# Substitutions in a nanobody designed against a Sorangium DUF6968 protein

The target is a DUF6968 family protein from Sorangium, or possibly one domain of it.

Target sequence: MSEEYTPIAVRRYSVEGQPEREIVLKIGQPFQVSPPGVDWACPVVLEGLGDGHSKCVYGIDGVQAIQLAIQYARIQLEASGLPLLWMSEEPGDLGLPRAIESTVGLWFQRELEKIVEKEQRRMHEIVIELGKVRERRRGSTGP

Starting nanobody, numbered sequentially rather than by an antibody scheme: EVQLVESGGGVVQPGGSLRLSCVASRIDYDIPMMAWYRQTPGNQRDWLATIVINNGKMYADSVKGRFTVSRDNAKNTVYLQMNSLRPEDTALYYCRDDDDDYWGQGTLVTVSS

Predicted starting complex, target first:
């Protein structure tokens, strides 16, 4: 038996409250569509969501096609309304990145990244300060 | 506008085989991504297999190893070879142009003893 073509990447989700139900994200190998000005297509399938959740996603090269296929998958999984579980017990943590694209160029994208990094540091500092308040309350009765 | 016509469905005993065909009636282009689905009463359509123009293939876990998808681009035809059929494979089988969201009318497969 010849080996079937397998997807290049697979992710499995369970559905909170439906332990036998599984949604499977499958990403196929990108392929070139037609010359000249050939776009690349990345097949993406969301097994278990029914019809309408399988397509080729197009990009200028294979890398972009994969990136956009992942974005498509995230959008479809979120739109399903299902309480999907991957690694945490909190439904909705899909483990897929959310791309924040800038239409005005690299400078603006860099500024957005700085904002994100700044807020991440602020949240880290809040966690540290909450730990210090807890330690002072424990130590207020003396050594 | 493409039209898809499935054929090859019928009644078969458990352990048997069937080969389904899907013919695209508008033949002036190659369809990049074709897929097979099936539907049982009261349920949504389940994806089974995909074949892309470069002969890449993907299968649902439930049919991997038993079903094989193939295509003949000269005939604008996609095939689903179904082996080791089980009663739970009884369903209406559809082909779909996943890229443009066109469906055939379906062909019925019944697996019963």
């Amino acid at each position: 038996m010849s080996e079937e073509y397998t997807p290049i990447a697979v992710r499995r989700y369970s559905v909170e409250g439906q332990p036998e139900r599984e949604i499977v994200l499958k990403i196929g190998q990108p392929f070139q569509v037609s010359p000249p000005g050939v776009d690349w297509a990345c097949p993406v399938v969301l097994e278990g969501l029914g019809d309408g959740h399988s397509k080729c996603v197009y990009g200028i090269d294979g890398v972009q096609a994969i990136q956009l296929a992942i974005q498509y998958a995230r959008i479809q999984l979120e739109a399903s309304g299902l309480p999907l579980l991957w690694m945490s017990e909190e439904p909705g943590d899909l483990g897929l990145p959310r791309a924040i694209e800038s239409t005005v160029g690299l400078w603006f994208q860099r500024e957005l990244e700085k904002i994100v990094e700044k807020e991440q540091r602020r949240m880290h500092e809040i966690v540290i300060e909450l730990g210090k308040v807890r330690e002072r309350r424990r130590g207020s009765t003396g050594p | 506008e493409v039209q898809l016509v499935e054929s090859g469905g019928g009644v078969v005993q458990p352990g048997g085989s069937l080969r389904l065909s899907c013919v695209a009636s508008r033949i002036d282009y190659d369809i990049p991504m074709m897929a097979w689905y099936r539907q049982t009463p009261g349920n949504q359509r389940d994806w089974l297999a995909t074949i892309v123009i470069n002969n890449g293939k993907m299968y649902a876990d439930s049919v991997k190893g038993r079903f094989t998808v193939s295509r003949d681009n000269a005939k604008n035809t996609v095939y689903l070879q179904m082996n080791s059929l089980r009663p739970e494979d009884t369903a209406l089988y559809y082909c779909r142009d996943d890229d443009d969201d066109y469906w055939g009318q379906g062909t019925l497969v019944t697996v019963s003893s």

All structures and binding effects described here, however reasonable they appear, are computed rather than measured.

## 1. Variant T50S/D98N

With T50S/D98N, predicted affinity is essentially unchanged. In the binder's CDR2, T50 only grazes target V45, whereas the smaller serine hydrogen-bonds to target S54. In CDR3, D98 rests against target S54, while the neutral asparagine lies on target K55 and bonds to the backbone of target C56.

Binder Y37 and W47 also gain contacts with target S54, but Y37 leaves target D51 and binder M58 leaves target G28. Gains and losses appear to cancel, and the starting design remains the incumbent, the best design so far.

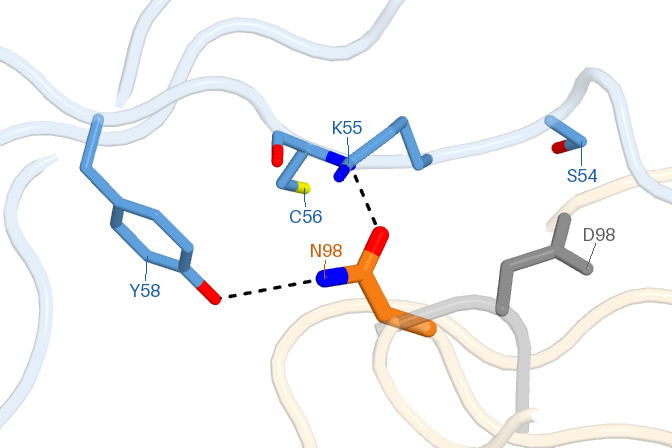
D98N beside target S54, K55, C56 and Y58, with the old side chain in gray, the new one in orange and target residues in blue. In every panel, a dashed line is a polar contact in that particular model; a bond that most other predictions lack is treated as absent in the text.

## 2. Variant N54L/D98R

The calculation strongly disfavors N54L/D98R. In the incumbent, binder N54 in CDR2 lies against target F31, and binder D98 against target S54. Leucine might seem a good partner for an aromatic ring, but the variant cannot be placed reliably on the target. Arginine brings a long, positive side chain near target K55, which could be unfavorable, although the two substitutions cannot be judged separately.

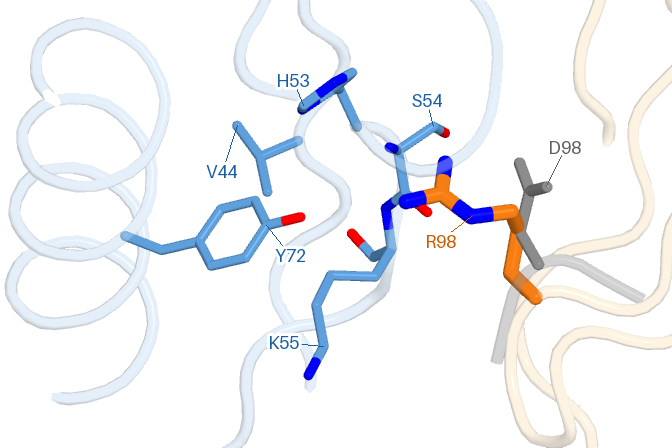
D98R, laid onto the incumbent's pose, with target V44, H53, S54, K55 and Y72.

## 3. Variant N54Y/D98N

N54Y/D98N is expected to be a much weaker binder. No dependable pose emerges to show what replaces the original contacts with target F31 and S54. Because D98N was tolerated alongside T50S, suspicion falls mainly on the tyrosine, which may not fit where the compact asparagine meets target F31.

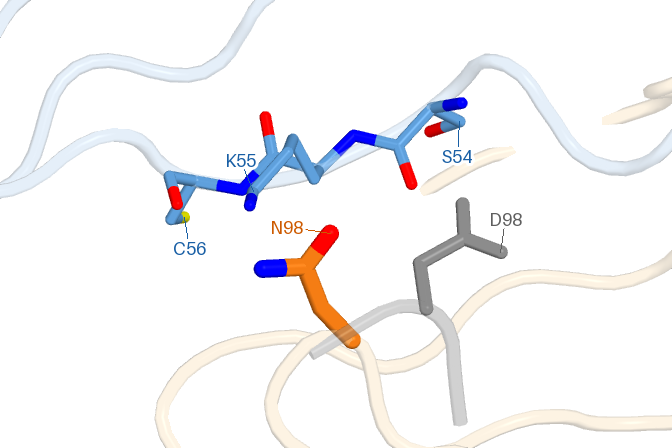
D98N with target S54, K55 and C56.

## 4. Variant V52N

V52N alone causes the modelled interface to deteriorate sharply. Binder V52, in CDR2, sits against both F31 and P43 of the target, a nonpolar surface well suited to valine. Asparagine is similar in size but polar, and that surface offers its amide little hydrogen bonding. This mismatch is a likely cause, though the variant's own pose is too uncertain to confirm it.

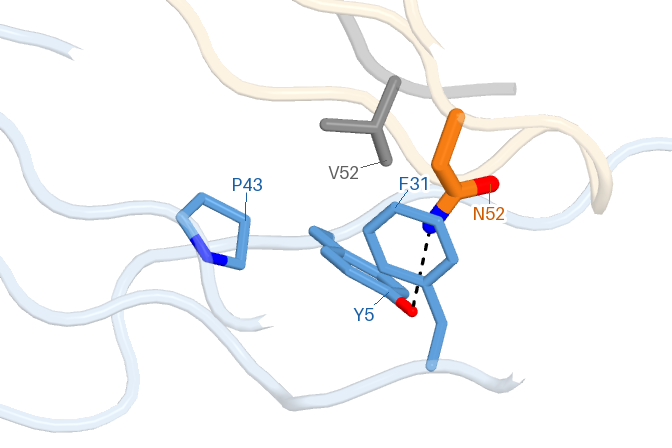
V52N with target Y5, F31 and P43.

## 5. Variant M58I

Predicted affinity falls steeply with M58I. The incumbent's M58, in CDR2, lies against target P7 and G28, whereas the isoleucine variant has no well-defined binding position. Both side chains are hydrophobic, so shape is the more probable issue. Methionine is long, unbranched and flexible, while isoleucine is shorter and carries its bulk near the backbone.

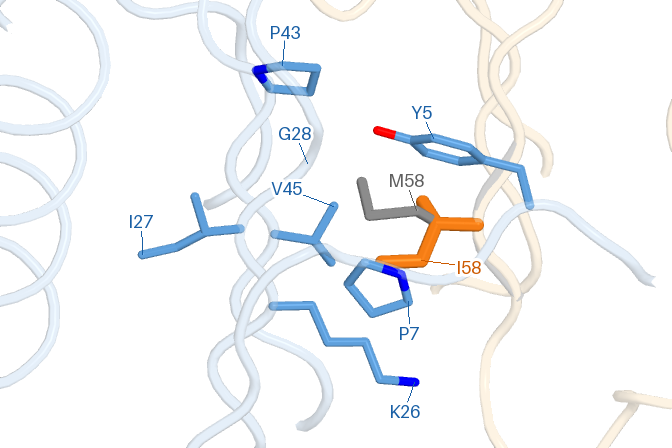
M58I, superposed on the incumbent's pose, with target Y5, P7, K26, I27, G28, P43 and V45.

## 6. Variant K57R/M58F

For K57R/M58F, predicted affinity is far lower. Binder K57, also in CDR2, only brushes target Y5 and T6, and arginine preserves its charge. Phenylalanine is the larger departure, putting a rigid ring where methionine meets target P7 and G28. That may be the costlier substitution, but neither is isolated and the docking is unresolved.

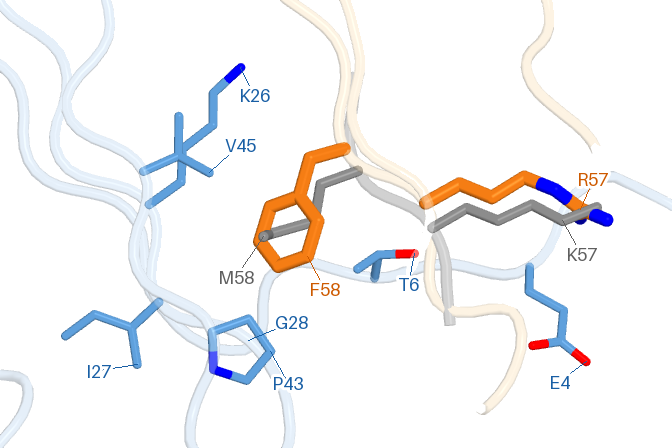
M58F and K57R with target E4, T6, K26, I27, G28, P43 and V45.

## 7. Variant N54K/D98E

N54K/D98E is heavily disfavored by the calculation and yields no trustworthy complex. Lysine puts a charge at the binder position facing target F31, while glutamate lengthens the acidic side chain facing target S54. Nonpolar, aromatic and charged replacements for N54 have now all accompanied large predicted losses. This suggests that asparagine matters here, although position 98 changed in each case too.

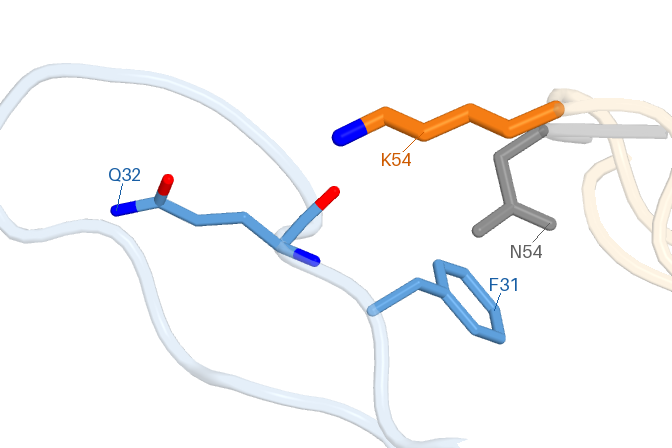
N54K, placed on the incumbent's pose, with target F31 and Q32.

## 8. Variant K57L/M58L

Predicted affinity decreases with K57L/M58L, though less severely than in the other variants at position 58. The binder loses a charge near target Y5 and T6 and exchanges the methionine on target P7 and G28 for a branched side chain. Leucine may imitate methionine better than isoleucine or phenylalanine does, but the pose is again uncertain and K57L confounds the comparison. The starting design stays in place.

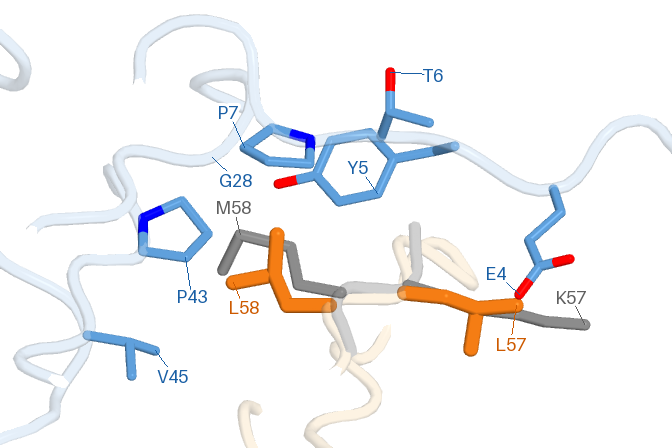
M58L and K57L with target E4, Y5, T6, P7, G28, P43 and V45.

## 9. Variant M33F

M33F makes for a much weaker binder in the prediction. From CDR1, binder M33 reaches target P43, K55 and C56, and no convincing arrangement is found with phenylalanine in its place. As at position 58, a flexible methionine probably follows the target surface in a way that a broad, flat ring cannot.

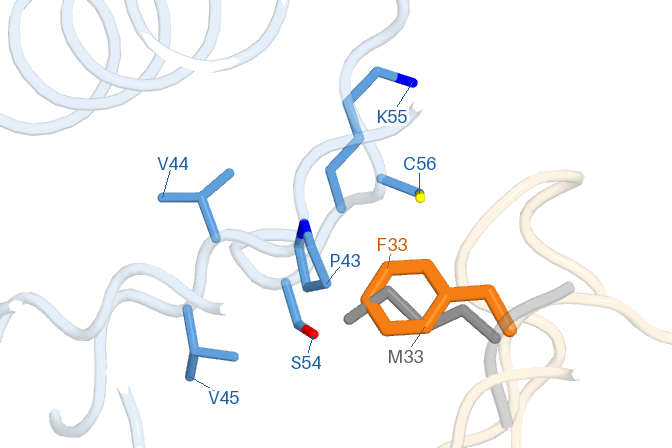
M33F with target P43, V44, V45, S54, K55 and C56.

## 10. Variant D30R/P32I

The modelled interface improves with D30R/P32I, both in CDR1. Binder D30 has no persistent contact with the target, whereas arginine reaches a target loop and hydrogen-bonds to the backbone of P35. Its length and its hydrogen-bond donors suit an exposed backbone carbonyl, which aspartate cannot satisfy.

Meanwhile, the packing of binder P32 on target F31 gives way to light contacts between isoleucine and target F31, C56 and Y58. The arginine is the more evident source of the gain, but removing proline could also alter the loop's shape. Both substitutions are carried forward in the new incumbent.

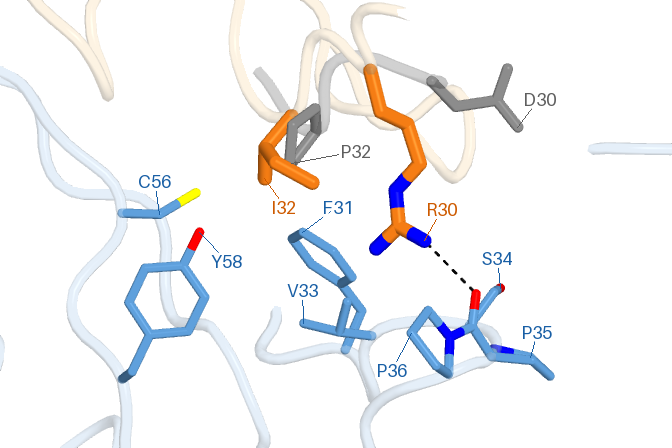
P32I and D30R with target F31, V33, S34, P35, P36, C56 and Y58.

## 11. Variant G56Q

Predicted affinity increases when G56Q is added. Glycine at this CDR2 position makes only marginal contact with target Y5. Glutamine supplies a side chain that lies along target Q29 and hydrogen-bonds to its backbone, and binder M58 shifts from target G28 to V45.

The gain belongs to this single substitution, and probably reflects the new polar contact together with the repacked methionine. The incumbent now carries D30R/P32I/G56Q.

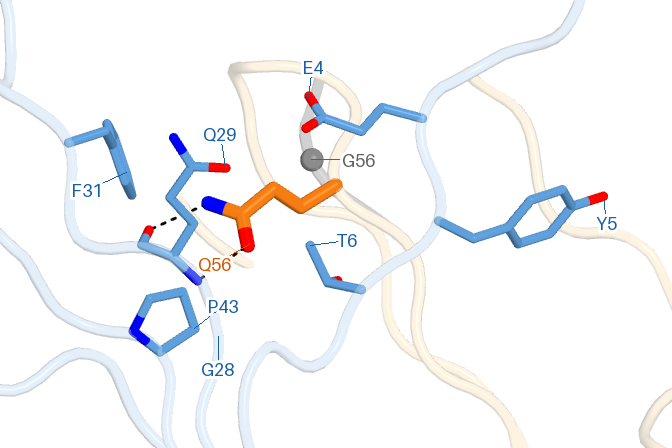
G56Q with target E4, Y5, T6, G28, Q29, F31 and P43.

## 12. Variant N55G

N55G leaves predicted affinity about where it was. Binder N55, in CDR2, only skims E3 and E4 near the target's N-terminus, and glycine is equally loosely associated with target S2 and E3. The side chain appears to contribute little, and the substitution is not retained.

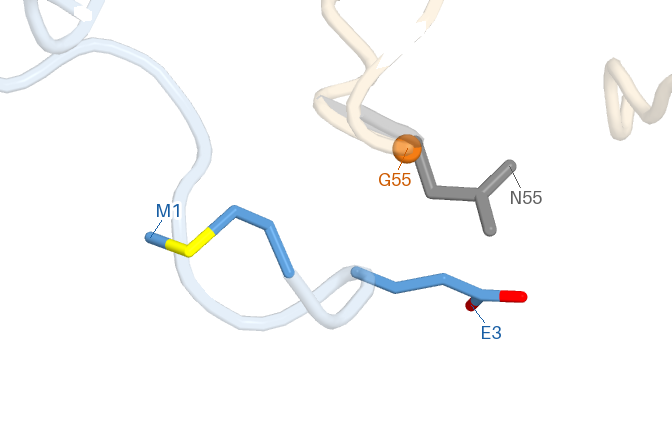
N55G with target M1 and E3.

## 13. Variant I53V

The calculation is indifferent to I53V. At this CDR2 position, isoleucine and valine both rest on target F31. Valine keeps the branched, nonpolar character with one carbon fewer, which seems sufficient for the contact. The incumbent keeps I53.

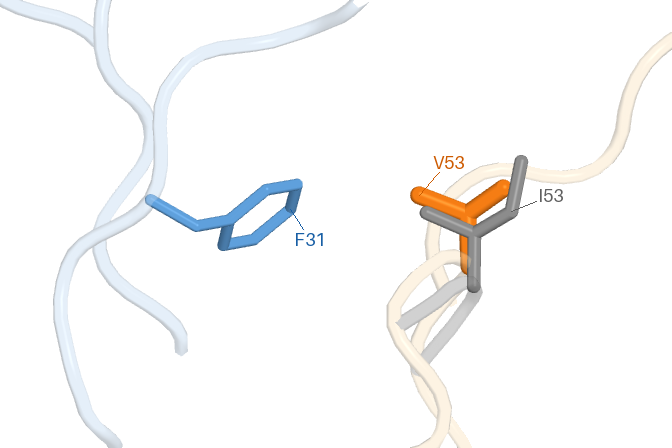
I53V with target F31.

## 14. Variant R30S/D98V

With R30S/D98V, the modelled interface deteriorates greatly. The incumbent's R30 bonds to the backbone of both S34 and P35 of the target, while serine makes no lasting contact. Valine at binder position 98 keeps the contact with target S54 and adds one with target K55. Losing the arginine's reach is a plausible explanation, although removing the aspartate may also carry a cost.

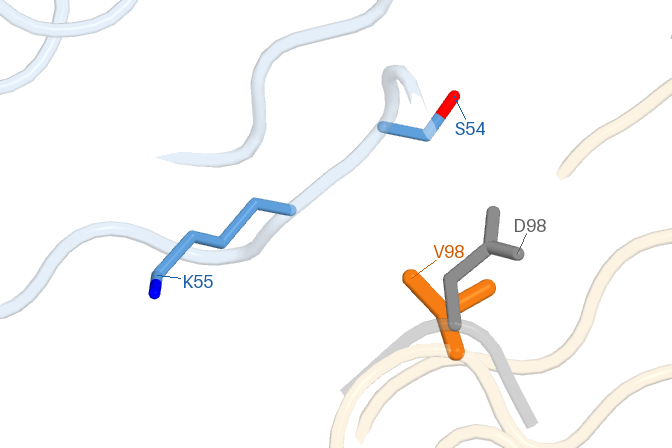
D98V with target S54 and K55.

## 15. Variant R30T/Q56L

A much weaker binder is also expected from R30T/Q56L. Threonine, like serine, fails to engage target S34 and P35. Leucine lies against target Y5 and Q29 but has no amide to preserve the glutamine's backbone hydrogen bond.

A new bond between binder D98 and target S54 does not make up the difference. The result is consistent with a preference for long hydrogen-bonding side chains at both positions, without showing which matters more.

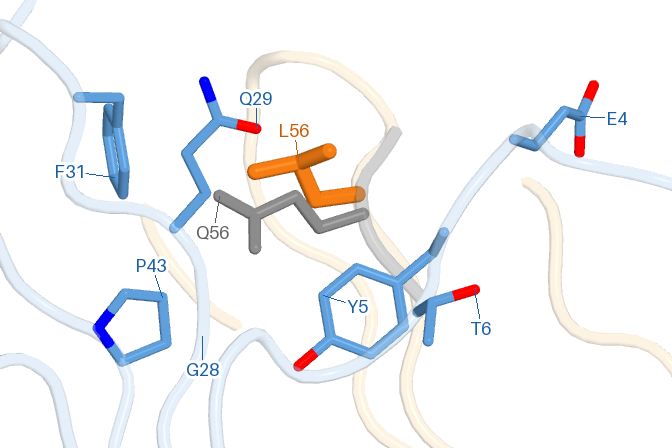
Q56L with target E4, Y5, T6, G28, Q29, F31 and P43.

## 16. Variant I53V/Q56R

Predicted affinity drops markedly with I53V/Q56R. Valine still meets target F31, and because I53V was neutral alone, the arginine is the likelier cause. It touches and hydrogen-bonds to target Q29, but the glutamine's bond to the backbone is gone.

Binder I32 gains packing on target F31, while binder R30 loses its bond to target S34 and binder M58 slips from target V45 back to G28. The longer, charged side chain may therefore disturb the fit well beyond its own position.

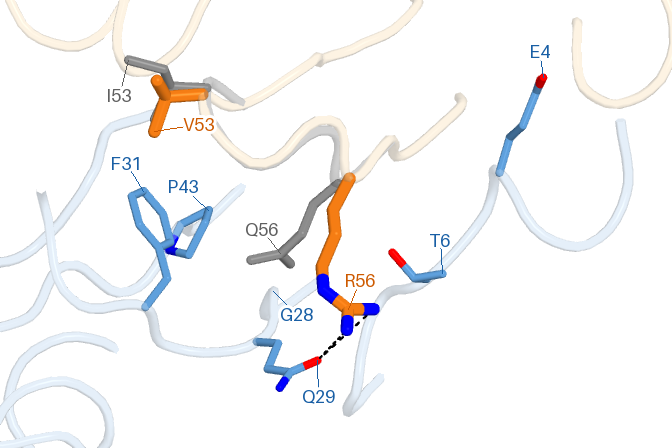
Q56R and I53V with target E4, T6, G28, Q29, F31 and P43.

## 17. Variant V52N

Made in the current incumbent, V52N lowers predicted affinity, though less drastically than it did in the starting design. Here the contacts can be traced: asparagine stays on target F31 but loses the valine's contact with target P43. Binder Q56 also loses its bond to the backbone of target Q29, and binder M58 leaves target V45.

New contacts from binder I32 to target F31 and V33, and from binder T50 to target S54, do not compensate. Both backgrounds thus point to a preference for a nonpolar residue at position 52, and V52 is kept.

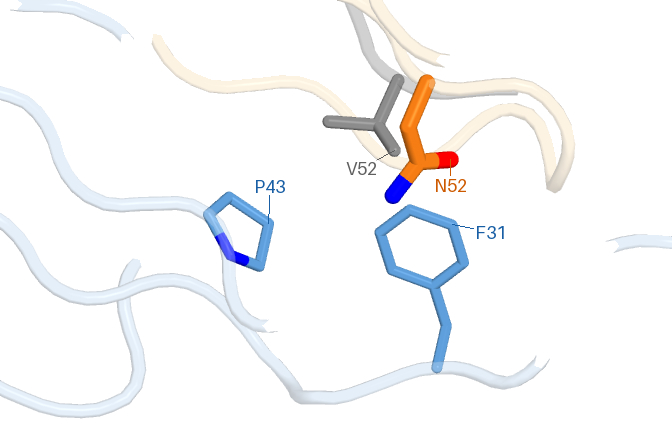
V52N with target F31 and P43.

## The best design and what the target favors

The best design is variant 11, which differs from the start by D30R/P32I/G56Q. Its predicted affinity is much higher than that of the starting nanobody, although the modelled interface is only moderately confident.

Final sequence: EVQLVESGGGVVQPGGSLRLSCVASRIDYRIIMMAWYRQTPGNQRDWLATIVINNQKMYADSVKGRFTVSRDNAKNTVYLQMNSLRPEDTALYYCRDDDDDYWGQGTLVTVSS

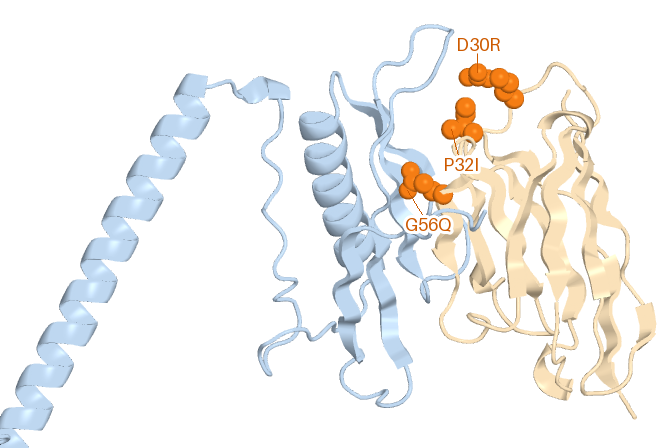
The final complex, with the target in pale blue, the binder in pale orange and the side chains that differ from the start as orange spheres.

The predictions favor a closely fitted nonpolar core. Binder V52 covers target F31 and P43, and either isoleucine or valine serves at position 53. Flexible methionines are preferred at position 33, against target P43 and S54 to C56, and at position 58, against target P7 and V45. Asparagine is the safest choice at position 54, although it was never replaced alone.

Around this core, the calculation favors long side chains that hydrogen-bond to the target's loop backbone: binder R30 to target S34 and P35, and binder Q56 to target Q29. Binder I32 arrived with R30, and its own contribution is unknown. Position 55 tolerates glycine, and the T50S/D98N pair is neutral.

Other contacts persist but were not tested. Binder Y37, R45 and W103 gather around target D51, binder W47 lies on target K26, V45 and E47, and binder D99 bonds to target Y58. Binder D61 forms salt bridges with target R12 and K26, despite sitting near the like charges of target E22 and E47.

On these predictions, a design should avoid a polar residue at position 52, a ring at 33, and branched or aromatic replacements at 58. With less certainty, because the substitutions came in pairs, it should also avoid short side chains at 30 and leucine or arginine at 56.